An asparagine on a loop of our target, a VOC family protein from Chloroflexota, sits among several side chains of the nanobody we start from. The structures and binding effects we will discuss all come from calculation rather than experiment.

The target sequence is: MANPVVYFEIGGRGADGLREFYSELFGWNISEAEAASAAGSPYWFVQGEEGGIPGGIIKTDENMPPNYVMFYVQSDDLQATLDKVVSLGGTAVVPPSDIPGGMGQIAVFMDPEKNVIGLHKWNEKG

The starting nanobody is: QVQLQESGGGLVQAGGSLRLSCKASGIKLELFNTTWYRQAPGKERELVALIRTDGSIKTVDSVKGRFTISRDNVQNTVYLEMNNLKPEDTAVYYCNARLPGPYFNYWGQGTQVTVSS

Structure prediction before any mutation:
């Protein structure tokens, strides 16, 4: 089975404006996330519609790209996926790391063209 | 796990020099935008200098010509060379490593720089 894309992110300096833009354009349900505020960057969750995927909008600052779009691919074994990334000519960037609140793990790699791509694994049920 | 550790701070006379180091473990700093911030007592934290993944840099006007940011990929360390220090440079200096997204924002604990007049 192919690994699905399970989450997207949109970043920009005017993220408040992006929230209004996408809400008006596509009718997205967008709510503020308090966890992202604790990380120092304002963040909004985009609710996944039936047949779609959820996502986020983040306000960028000088130590981030001024704007970006990225996505997260589901993987059951983040380290094995990162090892395969390297064997295929990509670069491992962030090792498997726990997400606060028991939301599973994430990792980050760059493909051979240096696009930044996320990986996500849900916590296993015992 | 990912850790950033600043070092090299201390007490120095005005006109003196210091070299701050930010050593990383768990990530390769060459793959992150790395920034030095500083925060003086009672003031907001401010960006001082930034080195991007492609090696390009930004230095704020108040320290331009006096402070130089650089990266050593072998040592996995980013430096801030501070020359001609002034009392107004007194602050805690923090290292930050950043990628897109809410989870990839790593901070060190800070190192104190005190410049006596």
């Amino acid at each position: 089975m192919a690994n699905p894309v399970v989450y997207f992110e949109i970043g920009g300096r005017g993220a408040d404006g992006l929230r209004e833009f996408y809400s008006e354009l596509f009718g997205w349900n967008i709510s503020e996330a308090e966890a992202a505020s604790a990380a120092g960057s304002p963040y909004w969750f985009v609710q996944g519609e039936e047949g779609g995927i959820p996502g986020g909008i983040i306000k960028t600052d000088e130590n981030m790209p001024p704007n970006y779009v990225m996505f997260y691919v589901q993987s059951d074994d983040l380290q094995a996926t990162l090892d395969k990334v390297v064997s295929l000519g990509g670069t491992a960037v962030v090792p498997p790391s726990d997400i606060p609140g028991g939301m599973g793990q994430i990792a980050v790699f760059m493909d051979p063209e240096k696009n930044v791509i996320g990986l996500h694994k849900w916590n296993e049920k015992g | 796990q990912v850790q950033l550790q600043e070092s090299g701070g201390g007490l120095v006379q005005a006109g003196g020099s210091l070299r701050l180091s930010c050593k990383a473990s768990g990530i390769k700093l060459e793959l992150f935008n790395t920034t030095w911030y500083r925060q003086a007592p009672g003031k907001e934290r401010e960006l001082v200098a930034l080195i991007r993944t492609d090696g390009s840099i930004k230095t704020v006007d108040s320290v331009k010509g006096r402070f130089t940011i650089s990266r050593d990929n072998v040592q996995n360390t980013v430096y801030l060379e501070m020359n001609n220090l002034k009392p107004e440079d007194t602050a805690v200096y923090y290292c930050n490593a950043r990628l897109p997204g809410p989870y990839f924002n790593y901070w060190g604990q800070g190192t104190q720089v005190t410049v006596s007049s």

Numbering runs sequentially along each chain, without an antibody scheme. That asparagine is the target's Asn63, and nearby lies a nonpolar surface that meets the binder's CDR1 and CDR3. Every substitution is in the binder, and each design is built on and compared with the best so far, the incumbent.

We begin in CDR1 with p.Phe32Tyr, which is predicted to weaken binding. Phenylalanine rests against the target's Val93 and Val94, while tyrosine gives no reliable model of the complex. Its hydroxyl may be hard to accommodate beside two valines.

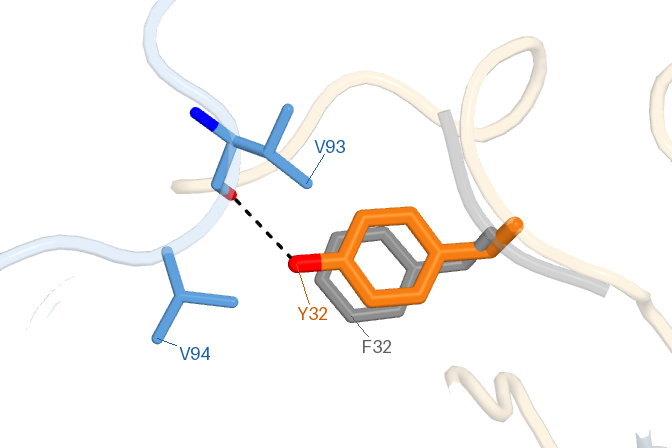
The p.Phe32Tyr site near target Val93 and Val94, with the old side chain gray, the new one orange and target residues blue. Dashes in these pictures mark polar contacts in a single prediction; the text counts only contacts that most of the models share.

In CDR3, p.Tyr103Val is predicted to be deleterious. The tyrosine lies against target Ile99, Pro100 and Ile106. Valine yields no dependable pose, and is probably too short to cover that patch.

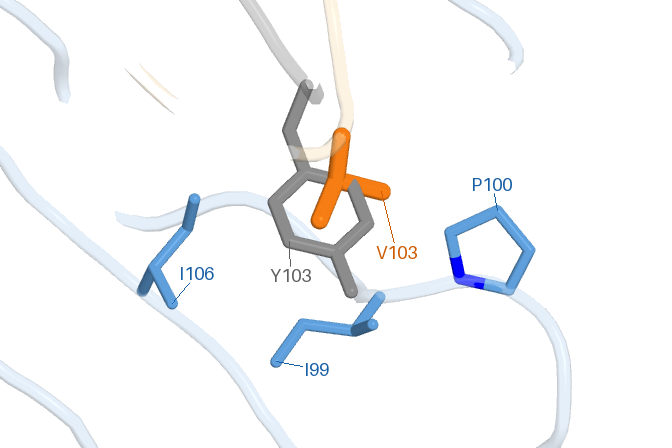
The p.Tyr103Val site with target Ile99, Pro100 and Ile106.

The CDR2 substitution p.Lys58Gly is predicted to be harmful. Lysine leans on target Glu62 and forms a salt bridge with it. Glycine can do neither, which may explain why the binder's placement becomes uncertain.

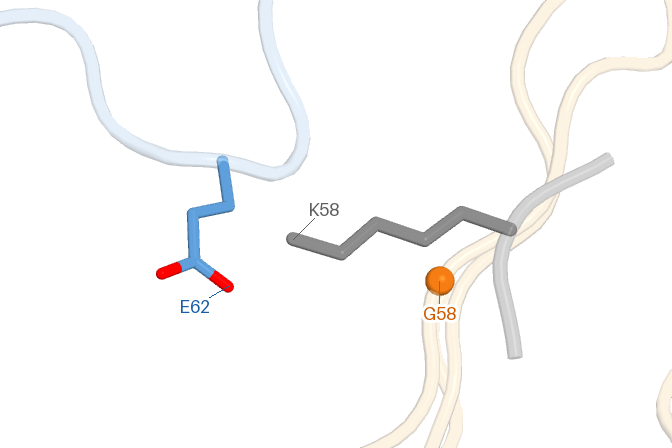
The p.Lys58Gly site with target Glu62.

Together, p.Ile27Gln and p.Thr35Tyr in CDR1 are predicted to weaken binding. Ile27 only grazes target Val93 and Pro95, as Thr35 does target Asn63. No trustworthy pose emerges, and such faint contacts do not tell us why.

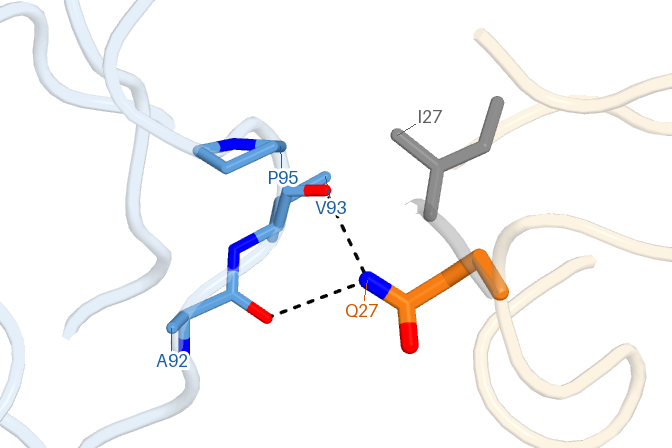
The p.Ile27Gln site with target Ala92, Val93 and Pro95.

Pairing p.Arg98Leu with p.Tyr103Phe in CDR3 is predicted to be deleterious. Arg98 hydrogen-bonds to target Ser41 and lies along Asn63 and Met64, while Tyr103 covers its nonpolar patch. The new complex is not modelled with confidence, and this design alone cannot assign the blame.

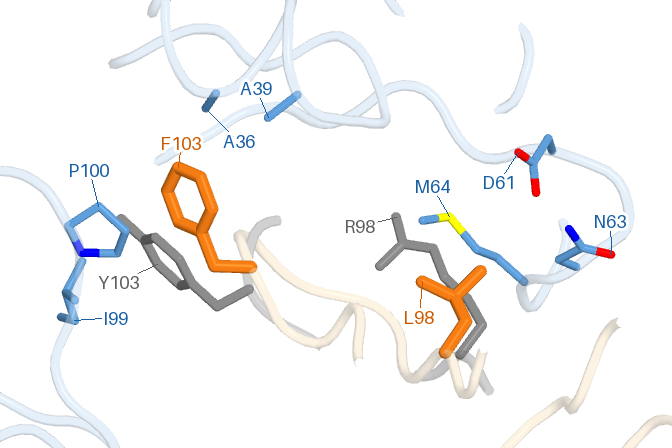
The p.Arg98Leu and p.Tyr103Phe sites, with target residues including Asn63, Met64, Ile99 and Pro100.

For p.Pro100Gly with p.Tyr106Asp, both in CDR3, the predicted effect is harmful. The binder's proline contacts target Pro65 and Tyr68, and its tyrosine brushes target Val94. The pair leaves the pose unresolved, perhaps through a looser loop or a charge near nonpolar surface.

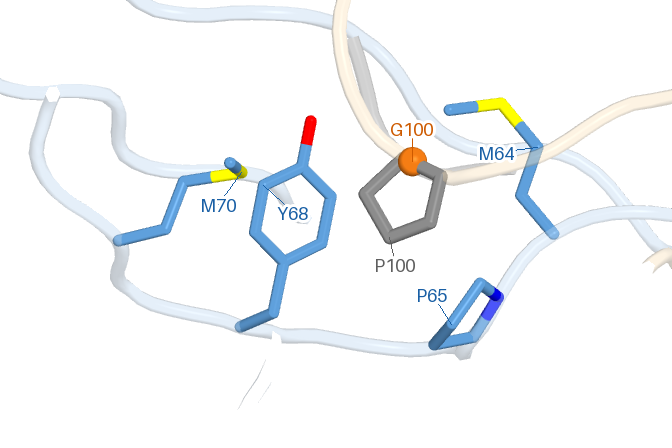
The p.Pro100Gly site with target Met64, Pro65, Tyr68 and Met70.

Back in CDR1, p.Asn33Pro is predicted to weaken binding. Asn33 sits against target Asn63, and with proline we get no convincing arrangement. Proline removes a polar side chain and constrains the backbone, and either could matter.

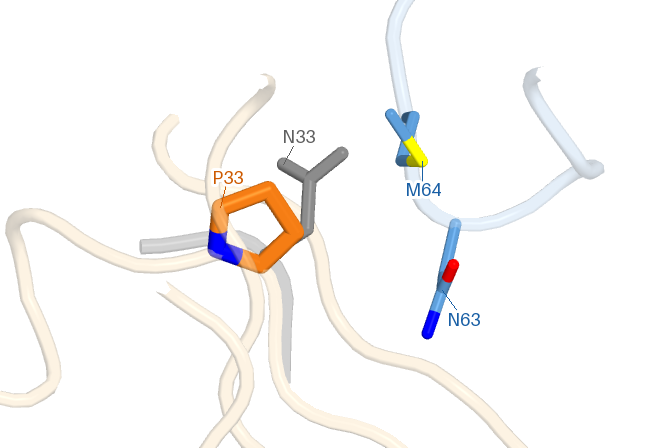
The p.Asn33Pro site with target Asn63 and Met64.

On its own, p.Arg98Leu is predicted to be deleterious. Leucine cannot reproduce arginine's hydrogen bond to target Ser41, and the pose is again uncertain. This substitution could therefore account for the earlier pair's result without any contribution from p.Tyr103Phe.

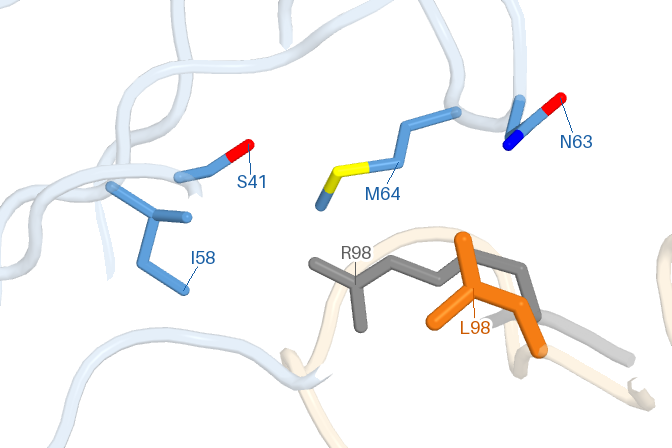
The p.Arg98Leu site with target Ser41, Ile58, Asn63 and Met64.

With p.Asn33Met, binding is predicted to weaken. Asparagine's contact with target Asn63 gives way to an unreliable model. Since flexible methionine and rigid proline both fall short, I infer that a small polar side chain suits this spot.

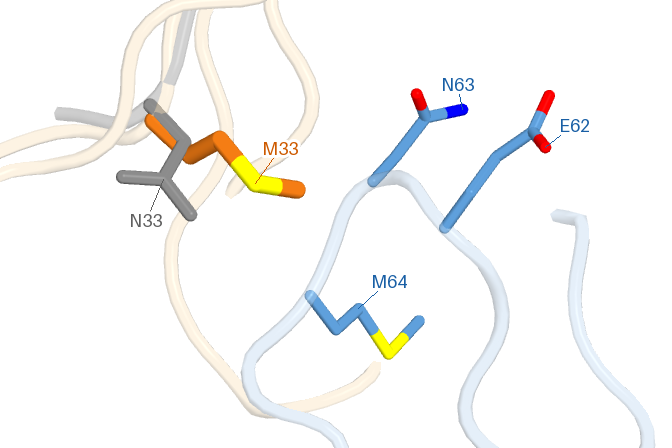
The p.Asn33Met site with target Glu62, Asn63 and Met64.

The CDR3 substitution p.Pro100Ile is predicted to strengthen binding greatly. Isoleucine keeps proline's contacts with target Pro65 and Tyr68 and adds Met70 and Val116, while the binder's Leu99 gains target Val108. The branched side chain seems to fill nonpolar space that proline leaves open. This design becomes the incumbent.

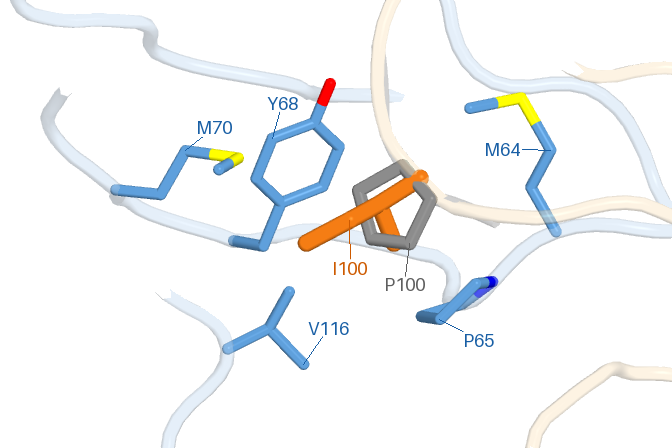
The p.Pro100Ile site with target Met64, Pro65, Tyr68, Met70 and Val116.

On that background, p.Leu31Ile in CDR1 is predicted to be very harmful. Leucine reaches target Thr91, Val93 and Met110. Isoleucine loses Thr91, and the binder's Phe32 loses Val93. The two isomers are equally large, so branching closer to the backbone probably disturbs the fit.

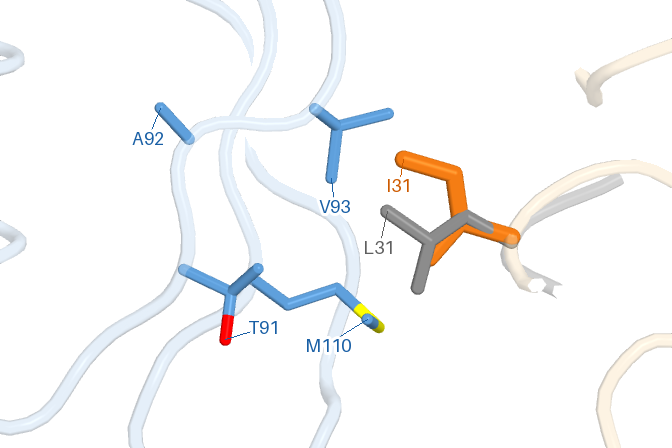
The p.Leu31Ile site with target Thr91, Ala92, Val93 and Met110.

Combining p.Thr35Lys with p.Lys58Glu is predicted to weaken binding severely. Thr35 lightly touches target Asn63, Lys58 pairs with target Glu62, and no credible pose survives their replacement. Repulsion between glutamates would fit the glycine result at position 58, though the new lysine may contribute too.

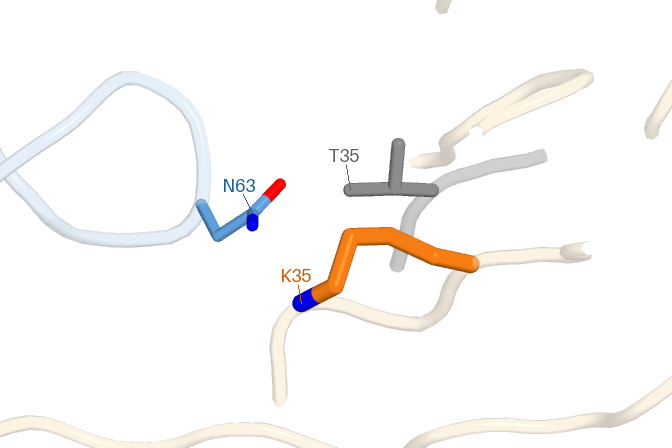
The p.Thr35Lys site with target Asn63.

Next, p.Tyr103Ile is predicted to be deleterious. In the incumbent, tyrosine contacts target Ile99 and Ile106. Isoleucine keeps Ile106 but trades Ile99 for Ala38, and a new hydrogen bond from the binder's Asn33 to the backbone of target Asn63 apparently does not compensate. Taken with valine, this suggests that the patch prefers a broad ring.

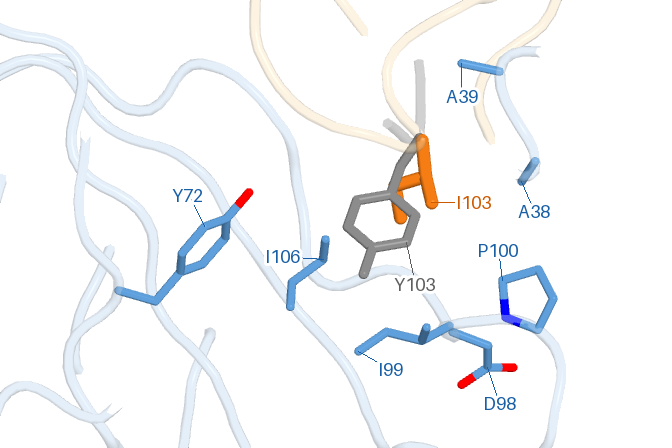
The p.Tyr103Ile site, with target residues including Ala38, Ile99, Pro100 and Ile106.

The CDR3 pair p.Ile100Pro and p.Phe104Pro is predicted to be strongly deleterious. It undoes the isoleucine substitution and removes a ring that nestles against target Val94, Ile106 and Val108. The binder can no longer be placed with confidence, plausibly because two nonpolar anchors shrink at once.

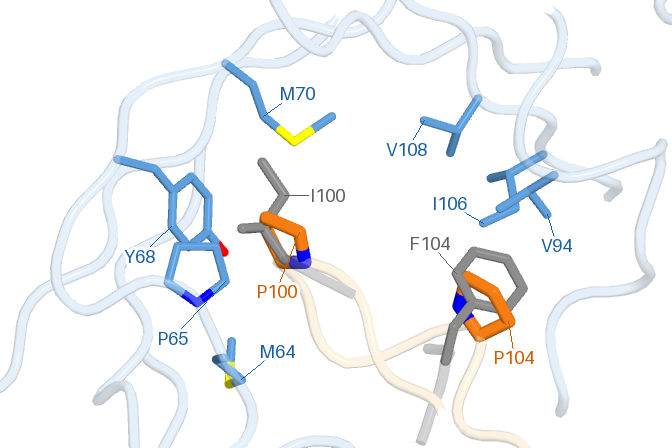
The p.Ile100Pro and p.Phe104Pro sites with target Met64, Pro65, Tyr68, Met70, Val94, Ile106 and Val108.

Also in CDR3, p.Pro102Arg with p.Tyr103Phe is predicted to be highly beneficial. Pro102 contacts target Tyr43 and uses its backbone to hydrogen-bond with Ser37, Ala38 and Ala39. Arginine exchanges those bonds for a backbone hydrogen bond to target Glu9, keeps Tyr43 and adds Phe45. Phe103 retains target Ile99 and Ile106 and adds Pro100. Elsewhere, binder Leu99 gains target Val116, and binder Asn33 bonds to the backbone of Asn63. The loop appears to settle more fully against the target, but neither substitution can be credited alone. Both pass into the new incumbent.

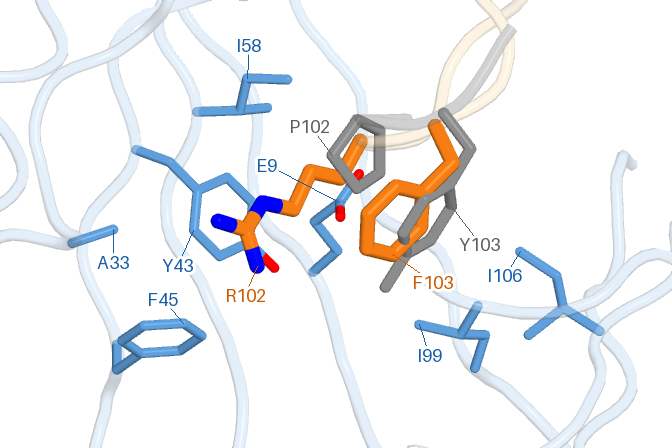
The p.Pro102Arg and p.Tyr103Phe sites, with target residues including Glu9, Tyr43, Phe45, Ile99 and Ile106.

Introducing p.Leu31Phe with p.Tyr106Ile is predicted to weaken binding sharply. Phenylalanine keeps leucine's contacts with target Val93 and Met110 and adds Thr91, and the binder's Val2 gains target Pro95. Ile106 in the binder loses tyrosine's light touch on target Val94. These contacts do not explain so large a setback.

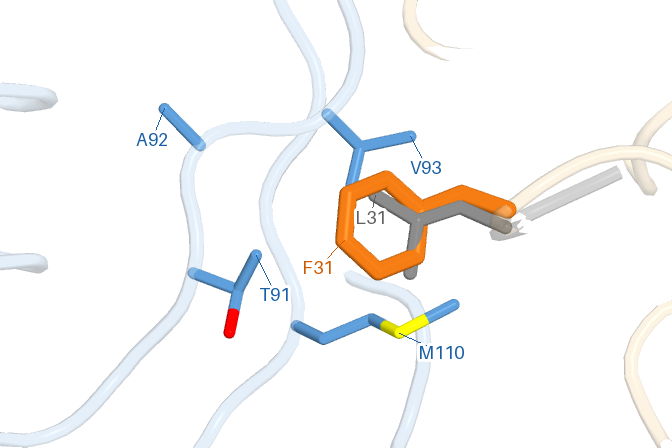
The p.Leu31Phe site with target Thr91, Ala92, Val93 and Met110.

The best design overall therefore carries p.Pro100Ile, p.Pro102Arg and p.Tyr103Phe. Its interface is modelled with confidence, and it is predicted to bind far more strongly than the starting nanobody.

Its sequence is: QVQLQESGGGLVQAGGSLRLSCKASGIKLELFNTTWYRQAPGKERELVALIRTDGSIKTVDSVKGRFTISRDNVQNTVYLEMNNLKPEDTAVYYCNARLIGRFFNYWGQGTQVTVSS

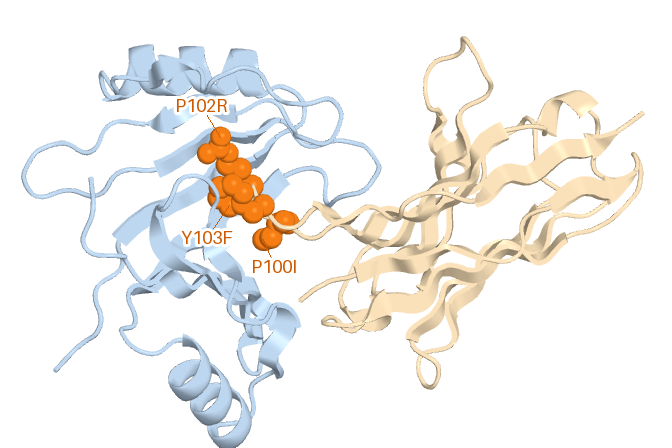
The final complex, with the target pale blue, the binder pale orange and side chains that differ from the start as orange spheres.

So what does this target want? The predictions favor a CDR3 that covers its nonpolar surface: isoleucine at binder position 100, reaching target Met70 and Val116, and aromatic rings at 103 and 104 around target Ile106. They also favor arginine at 102, against target Tyr43 and Phe45, though it is seen only alongside Phe103. In CDR1, they favor keeping Leu31 and Phe32 on target Val93.

Around the target's Asn63, the predictions favor polar binder residues: Asn33 at its backbone, Arg98 bonding to target Ser41, and Lys58 paired with target Glu62. They argue against giving up those polar groups, swapping the ring at 103 for a branched aliphatic side chain, or assuming that a close relative, such as isoleucine at 31 or tyrosine at 32, will be harmless.